# Binder design against a bacterial HNH/ENDO VII superfamily nuclease with conserved AHH

Target sequence: MDPFGLDTSSDAAILRANMIRDGIDTPNYSNSAHHIVMSNSTDPNMISLRSQMTNIGIDINDSSNGVFLPTSSKVKNDFNLDAHAHSRVHTNEYKKNVFERLKDITDPDKFKNELEKIGKELSEGTFKIKCN

Starting minibinder sequence: VIEEEDFEDEEDREDYREIIELLDQDDASAPEYILEILRDAIESSRDRRSRRRFRRLYRRLLRLYRRGDYNPAEMRRFIRSRA

Predicted structure:
Amino acid sequence: MDPFGLDTSSDAAILRANMIRDGIDTPNYSNSAHHIVMSNSTDPNMISLRSQMTNIGIDINDSSNGVFLPTSSKVKNDFNLDAHAHSRVHTNEYKKNVFERLKDITDPDKFKNELEKIGKELSEGTFKIKCN
Amino acid sequence: VIEEEDFEDEEDREDYREIIELLDQDDASAPEYILEILRDAIESSRDRRSRRRFRRLYRRLLRLYRRGDYNPAEMRRFIRSRA
């Protein structure tokens, strides 16, 4: 039962299954399967990107839209991880930057390639999630 | 009233700012993200007073969320009234 009341367990479980099916290694630390374009946010930028993905034929739960992140700052620190913690990633700056990176891409293969780049940057802790 | 200046640790101030920014956004998923920040902040903050403040916010938001009664204005009033 999800005490937070968001059906993230349903979409997150589908995304995780797709990532595993597609050969993405699951980390050995406590992790979340994170949607790069968020599946449940009602932020206008995320709504716009989800509509765009539908129009170009990319499922929100496609493995290219997923990245494994440590669940918390504690896990990130305990395992000395560069990756952003899932608990910290859902900022307004994050949503803005994901939108700006993807908003003009209409080719599905280019869109997926950019998703994979964003996922790599999240795993490296270099994707901007905070204003300077 | 809980204000940014009540947090001496810069990481705690950043967490507070992020919570306020999410409360100001019209995103139905915001309560889950705020709860995640609060849980992480309670676990990681080195300042006992900050942890107490975050814990109060967490319990209030969690109660509202579980009942389906999340209201950003009510949560903002709670923050402002608990000085």

All structures and outcomes described here were computed with a structure prediction model, and real binding may differ.

## 1. Glu21→Asp/Ser44→Val

With Glu21→Asp/Ser44→Val, the modelled complex seemed more tightly bound than the starting design. In binder helix 1, Asp21 kept the backbone hydrogen bond that Glu21 had made to target Asn92. In helix 2, Ser44 had only grazed target Arg88, whereas Val44 packed against target Ser73 and Lys74. This added nonpolar surface plausibly helped, although neither substitution was tested alone. The variant became the parent, the best design so far and the basis for further substitutions.

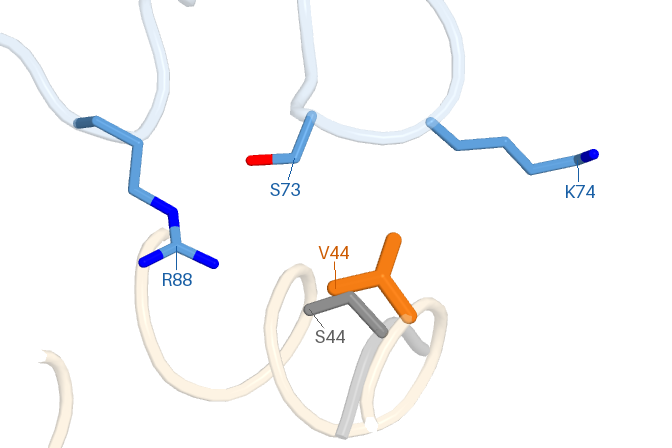
Ser44→Val near target Ser73, Lys74 and Arg88, with the old side chain in gray, the new one in orange and target residues in blue. These views use one predicted model apiece and draw its polar contacts as dashes; a bond that most other predictions lack is treated as absent in the text.

## 2. Asp21→His/Asp27→Glu

For binding to the target, Asp21→His/Asp27→Glu was predicted to be strongly detrimental. His21 lost the bond to target Asn92. In the loop after binder helix 1, Asp27 had hydrogen-bonded to target Ser41 and Thr42 and formed a salt bridge with Lys95. Glu27 kept the bridge but traded the Thr42 side-chain bond for one to the target Asp43 backbone, and the binder shifted. The longer acid may have fitted this polar site poorly. The parent was retained.

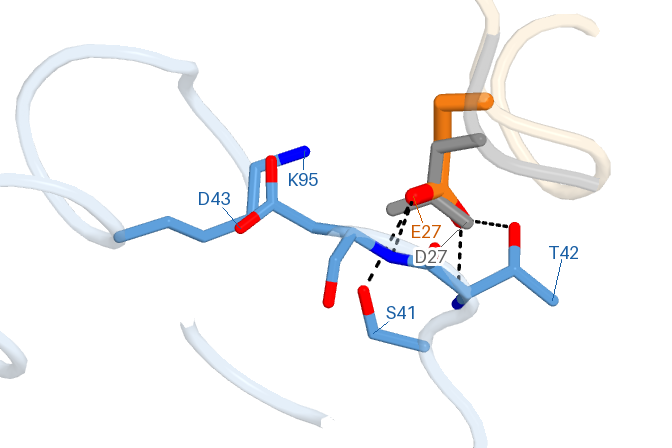
Asp27→Glu with target Ser41, Thr42, Asp43 and Lys95.

## 3. Glu14→Asp/Glu36→Gln/Glu43→Phe

The Glu14→Asp/Glu36→Gln/Glu43→Phe variant was expected to bind more weakly than the parent. In binder helix 1, the shorter Asp14 lost the salt bridge to target Lys130. In helix 2, Gln36 packed on target Phe4 instead of Ser87, and Phe43 gave up the contact with target Lys74. Binder Glu18, Asp21 and Asp40 also lost interactions, so the cost could not be traced to one position. The variant was discarded.

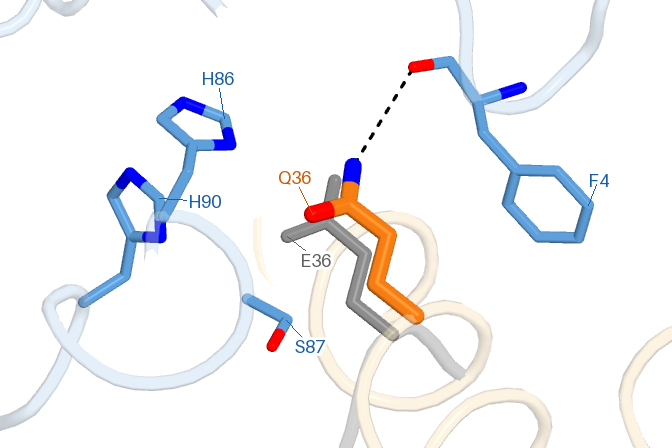
Glu36→Gln with target Phe4, His86, Ser87 and His90.

## 4. Glu14→Gln/Glu18→Trp/Leu22→Trp

The predicted affinity conferred by Glu14→Gln/Glu18→Trp/Leu22→Trp roughly equalled that of the parent. Along binder helix 1, Trp18 added packing on target Arg88 to the existing Thr91 contact, and Trp22 rested on target His90, which leucine had scarcely reached. However, neutral Gln14 lost the salt bridge to target Lys130, and binder Asp21 and Gln25 lost contacts with target Asn92. Gains and losses may have cancelled, and the parent stood.

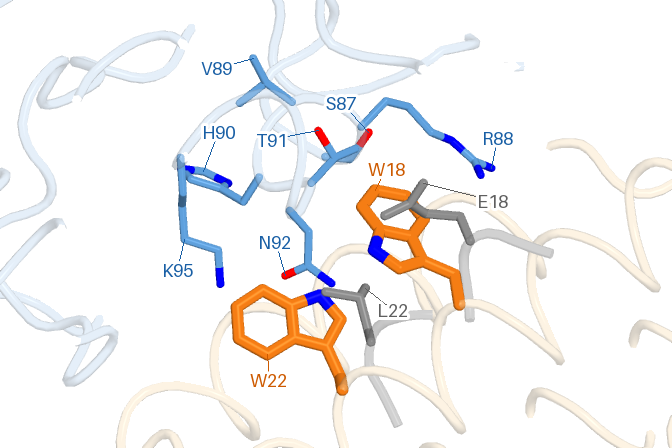
Glu18→Trp/Leu22→Trp with target residues including Arg88, His90 and Thr91.

## 5. Glu14→Ala/Ala28→Val/Ala41→Glu

Computed affinity following Glu14→Ala/Ala28→Val/Ala41→Glu turned out lower. Ala14 could not form the salt bridge to target Lys130. In the binder loop, Val28 kept its backbone bond to target Thr42 and added packing there, while Glu41 in helix 2 gained a salt bridge with target Arg88. These additions evidently did not compensate, and binder Gln25 also stopped packing on target Asn92. None of the substitutions was kept.

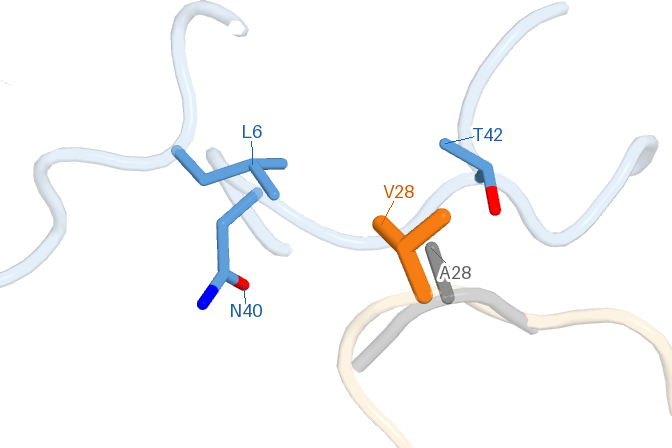
Ala28→Val with target Leu6, Asn40 and Thr42.

## 6. Tyr33→Met/Ile37→Thr

With Tyr33→Met/Ile37→Thr, the predicted complex seemed far more loosely bound. Both positions lie in binder helix 2. Met33 preserved the tyrosine's packing on target Met38 and His90 and also reached Lys95. Thr37 hydrogen-bonded to the backbone of target Ser87, which isoleucine had only brushed. Binder Val44 lost contact with target Lys74, but the contacts hardly explained so large a decline. The parent was retained.

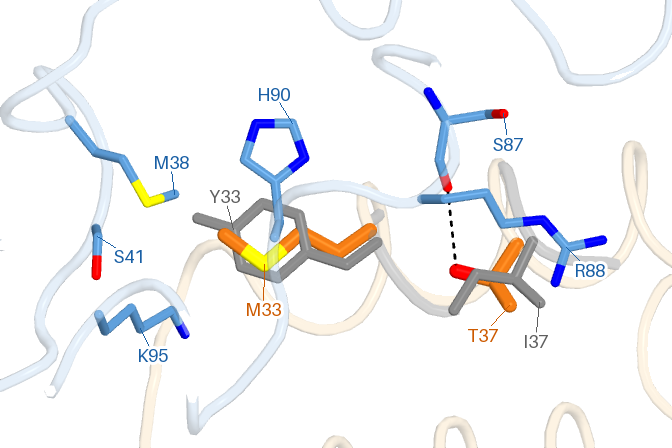
Tyr33→Met/Ile37→Thr with target residues including Met38, Ser87, His90 and Lys95.

## 7. Arg39→Ile/Arg66→Ile

Arg39→Ile/Arg66→Ile was predicted to be neutral for binding. Arg39 in binder helix 2 and Arg66 in helix 3 had made only marginal contact with target Leu6 and Phe4, respectively, and neither isoleucine engaged the target consistently. Both positions appeared too peripheral for added hydrophobicity to help, and the variant was not adopted.

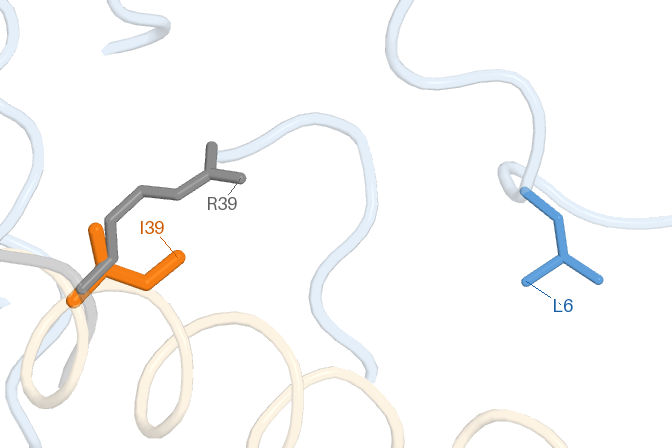
Arg39→Ile with target Leu6.

## 8. Asp21→Asn/Asp27→His/Ala28→Leu

The Asp21→Asn/Asp27→His/Ala28→Leu variant was expected to show much weaker binding than the parent. Asn21 lost the bond to target Asn92. His27 still hydrogen-bonded to target Lys95, but the salt bridge and the bonds to target Ser41 and Thr42 disappeared. Leu28 packed on Thr42 without the former backbone bond. Dismantling the binder loop's polar network probably contributed to the decline, and the variant was discarded.

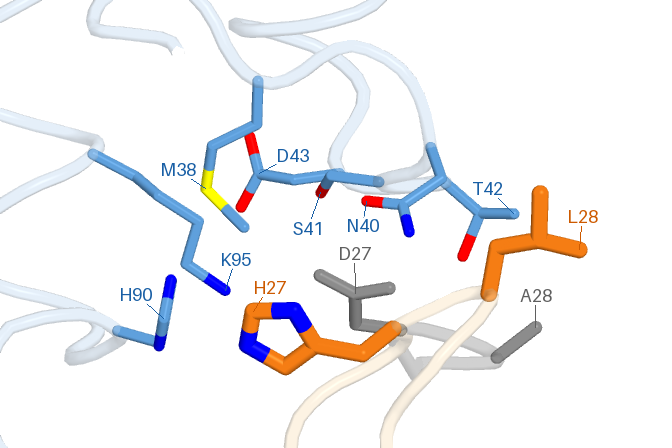
Asp27→His/Ala28→Leu with target residues including Ser41, Thr42 and Lys95.

## 9. Asp26→Ser/Tyr33→Asp/Asp40→Glu

The modelled affinity conferred by Asp26→Ser/Tyr33→Asp/Asp40→Glu trailed that of the parent. The binder docked differently, with loop residue Ser26 skimming target Arg16, Asn31, Ser32 and Thr71 instead of Thr42. Asp33, short and charged, lost the packing on target Met38 and His90. In helix 2, Glu40 kept hydrogen bonds to target Ser73 and Ser87 but lost the Arg88 salt bridge, suggesting that acid length mattered there. The parent was retained.

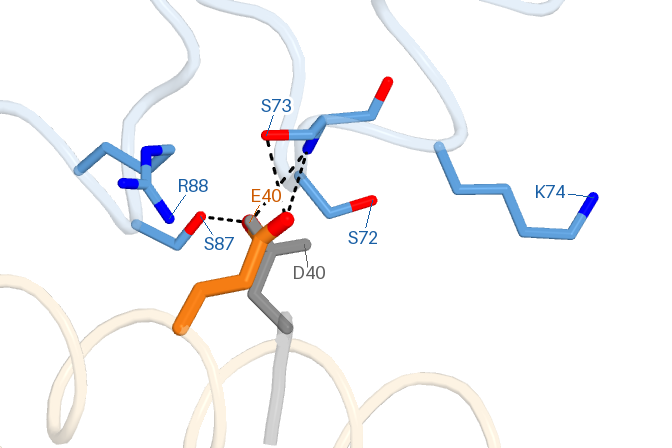
Asp40→Glu with target Ser72, Ser73, Lys74, Ser87 and Arg88.

## 10. Asp15→Lys/Tyr33→Ser

Predicted affinity following Asp15→Lys/Tyr33→Ser turned out far lower. No reliable binding arrangement emerged, so the new contacts could not be assessed. Lys15 put a positive charge where binder helix 1 had formed a salt bridge with target Arg88, and Ser33 removed the ring that had packed on target Met38 and His90. Charge repulsion, lost packing or both could have been responsible. The variant was discarded.

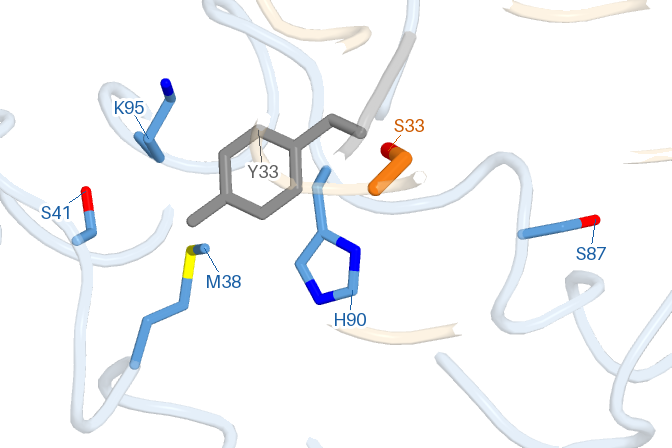
Tyr33→Ser with target residues including Met38 and His90.

## 11. Tyr33→Gln/Tyr58→Phe

With Tyr33→Gln/Tyr58→Phe, the modelled complex seemed about as tightly bound as the parent. Gln33 kept the packing on target His90 but not on Met38. In binder helix 3, Phe58 made a new contact with target Phe4, as did Leu35 in helix 2, and binder Ser29 packed on target Asn40 and Ser41. An aromatic ring at position 33 was thus apparently dispensable, at least alongside these gains. The parent stood.

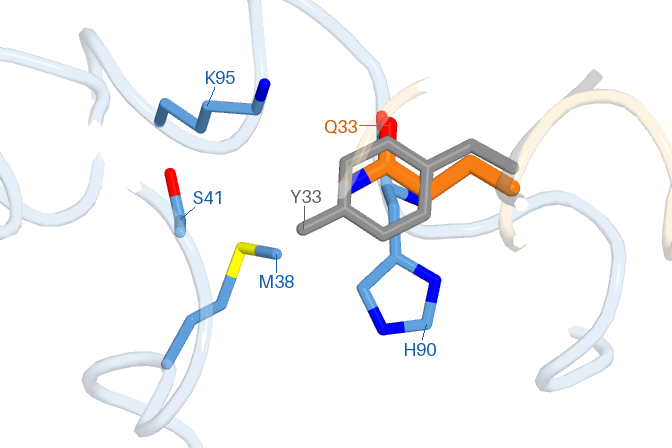
Tyr33→Gln with target Met38, Ser41, His90 and Lys95.

## 12. Ala28→Asp/Tyr58→Arg

For target binding, Ala28→Asp/Tyr58→Arg was computed to be neutral. Asp28 preserved the binder loop's backbone hydrogen bond to target Thr42 and added packing on it, while position 58 remained out of steady contact. A main-chain bond needs no particular side chain, which may explain why a small acid was accommodated. The variant was not adopted.

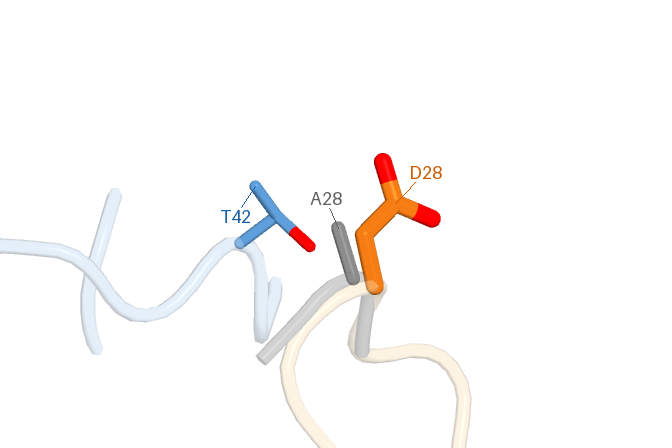
Ala28→Asp with target Thr42.

## 13. Glu18→Ile

The Glu18→Ile variant was expected to bind more strongly than the parent. Glu18 in binder helix 1 had packed on target Thr91; Ile18 packed on both Thr91 and Lys130, and binder Glu14 also gained packing on that lysine. A branched nonpolar side chain probably suited the threonine methyl group and the lysine's aliphatic stem. The gain came although binder Gln25 lost hydrogen bonds to target Asn92 and Lys95, and binder Asp27 approached the like-charged target Asp43. This variant became the parent.

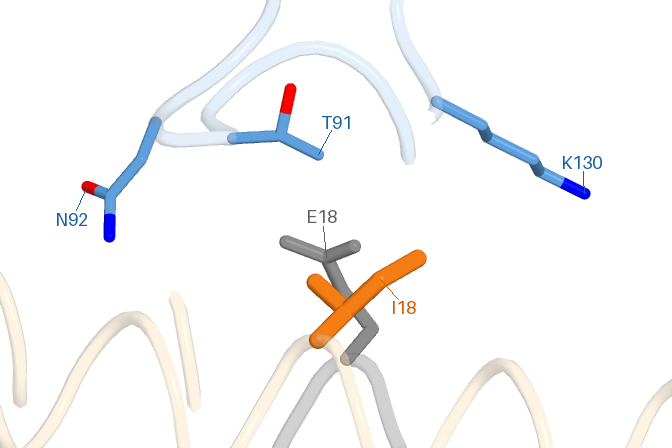
Glu18→Ile with target Thr91, Asn92 and Lys130.

## 14. Glu11→Gln/Leu22→Tyr/Ser29→Glu

The predicted affinity conferred by Glu11→Gln/Leu22→Tyr/Ser29→Glu exceeded that of the parent. In binder helix 1, Gln11 made only glancing contacts with target Ser73 and Arg88. Leu22 had packed on target Thr91, whereas Tyr22 packed on both His90 and Thr91 and hydrogen-bonded to the backbones of Ser87 and His90. In helix 2, Glu29 packed on target Asn40 in place of serine's hydrogen bond.

The binder shifted, bringing Ile18 onto target Arg88 and Asp21 onto target Thr91. Tyrosine's combination of ring and hydroxyl offered a plausible explanation for the gain, although it was not tested alone. All three substitutions were carried forward.

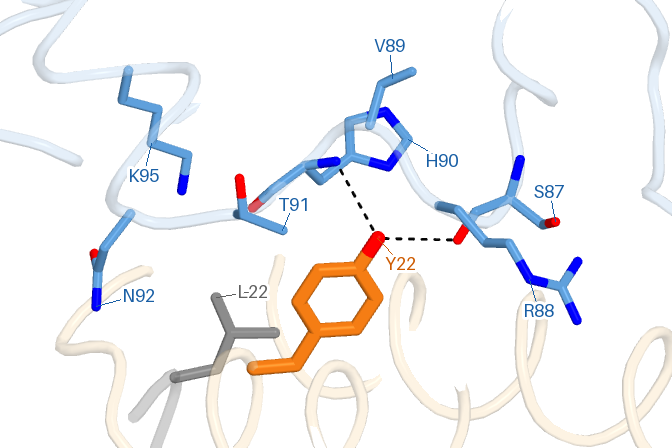
Leu22→Tyr with target residues including Ser87, His90 and Thr91.

## 15. Met75→Leu

Computed affinity following Met75→Leu was essentially unchanged. Neither side chain at this position in binder helix 4 made lasting contact with the target, consistent with a conservative exchange away from the interface. The parent was retained.

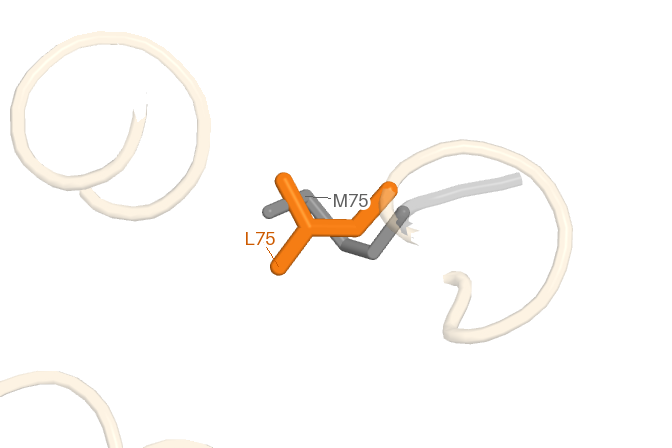
Met75→Leu, with no target residue close enough to be drawn.

## 16. Asp26→Pro

With Asp26→Pro, the predicted complex seemed much more loosely bound. Asp26 had only grazed target Thr42, and Pro26 made no stable contact. The binder nevertheless shifted: Ile18 moved from target Arg88 to Thr91, and Asp21 lost its contacts with target Thr91 and Asn92. Proline restricts the backbone and lacks an amide hydrogen, so it may have distorted the loop that presents binder Asp27. The variant was discarded.

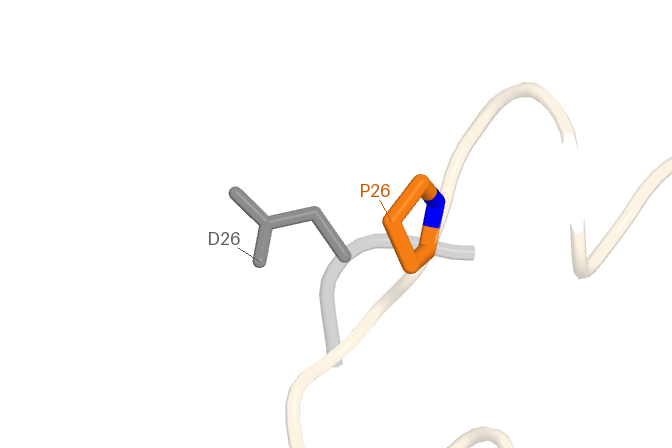
Asp26→Pro, with no target residue near enough to be shown.

## 17. Ile37→Leu/Glu74→Ala

Ile37→Leu/Glu74→Ala was predicted to be neutral for binding. Leu37 in binder helix 2 packed on target Arg88 as isoleucine had, and position 74 in helix 4 stayed clear of the target. Additional contacts of binder Glu29 with target Ser41, and of binder Asp40 with target Arg88, brought no evident advantage. The parent stood.

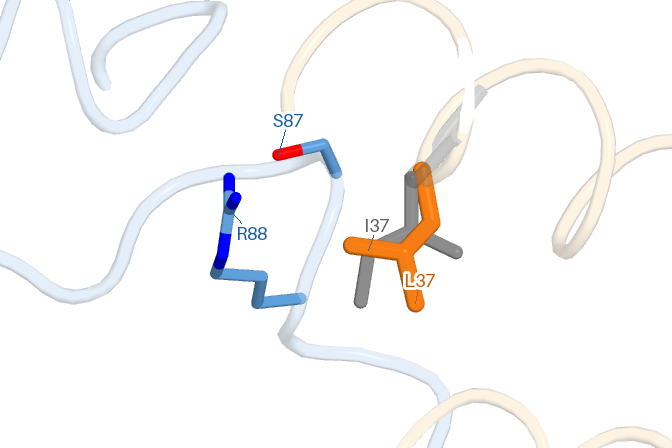
Ile37→Leu with target Ser87 and Arg88.

## 18. Ile37→Leu/Arg46→Thr/Arg80→Gln

The Ile37→Leu/Arg46→Thr/Arg80→Gln variant was expected to bind on par with the parent. Leu37 again packed on target Arg88. Position 46, in a binder loop, and position 80, in helix 4, had no persistent target contacts before or after, which probably explained why removing their charges mattered little. The variant was not adopted.

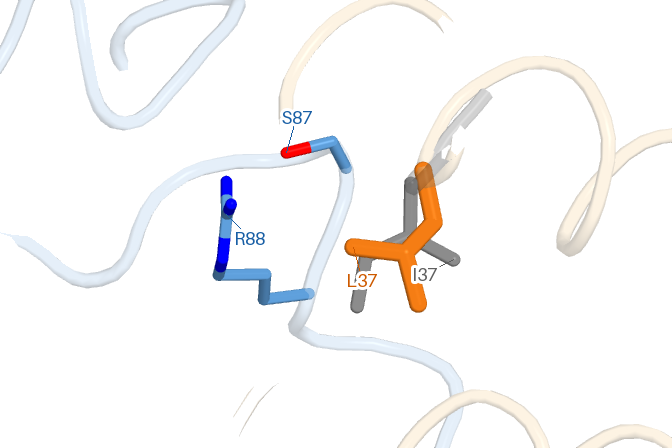
Ile37→Leu beside target Ser87 and Arg88.

## 19. Ile37→Leu

The modelled affinity conferred by Ile37→Leu alone matched that of the parent. Packing on target Arg88 was preserved, and binder Glu29 gained a contact with target Ser41. The two aliphatic isomers appeared interchangeable against the arginine, and the parent was retained.

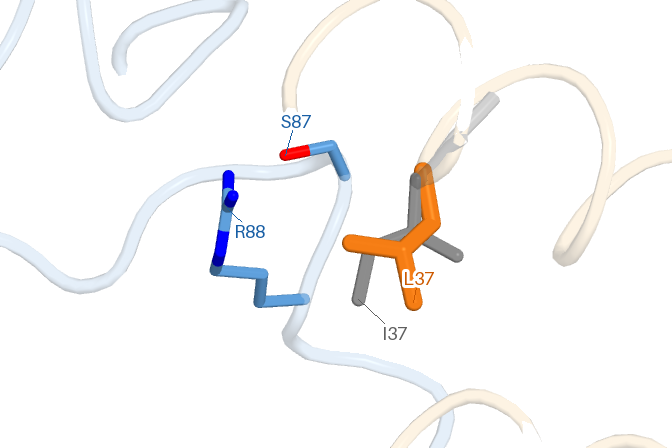
Ile37→Leu next to target Ser87 and Arg88.

## Final design and target preferences

The best design was variant 14, which carried Glu11→Gln/Glu18→Ile/Glu21→Asp/Leu22→Tyr/Ser29→Glu/Ser44→Val. Its interface was modelled with confidence, and it was predicted to bind far better than the starting design.

Final sequence: VIEEEDFEDEQDREDYRIIIDYLDQDDAEAPEYILEILRDAIEVSRDRRSRRRFRRLYRRLLRLYRRGDYNPAEMRRFIRSRA

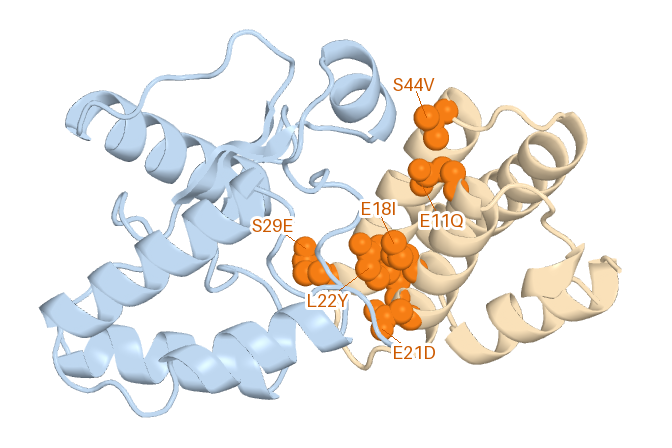
The final complex, with the target in pale blue, the binder in pale orange and side chains that differ from the start as orange spheres.

The predictions favored a binder whose first two helices and connecting loop engaged a largely polar, loop-rich target surface through acidic side chains. Binder Asp27 bonded to target Ser41, Thr42 and Lys95, and binder Asp40 to target Ser73, Ser87 and Arg88. Binder Asp15 and Glu14 paired with target Arg88 and Lys130, respectively, while binder Asp21 and Glu36 bonded to target Asn92 and His86.

Around these, the predictions favored nonpolar packing by binder Ile18 and Ile37 (or leucine) on target Arg88, and by binder Val44 on target Ser73. Binder Tyr22 supplied both packing and hydrogen bonds around target His90. Binder position 33 was best served by tyrosine against target Met38 and His90, with glutamine tolerated in one combination.

The predictions argued most directly against proline at binder position 26. From combined substitutions, and so less certainly, they also disfavored lengthening Asp27 or Asp40, replacing Asp21, reversing the charge at 15, valine or leucine at 28, and short polar residues at 33. Substitutions away from the interface offered no predicted benefit.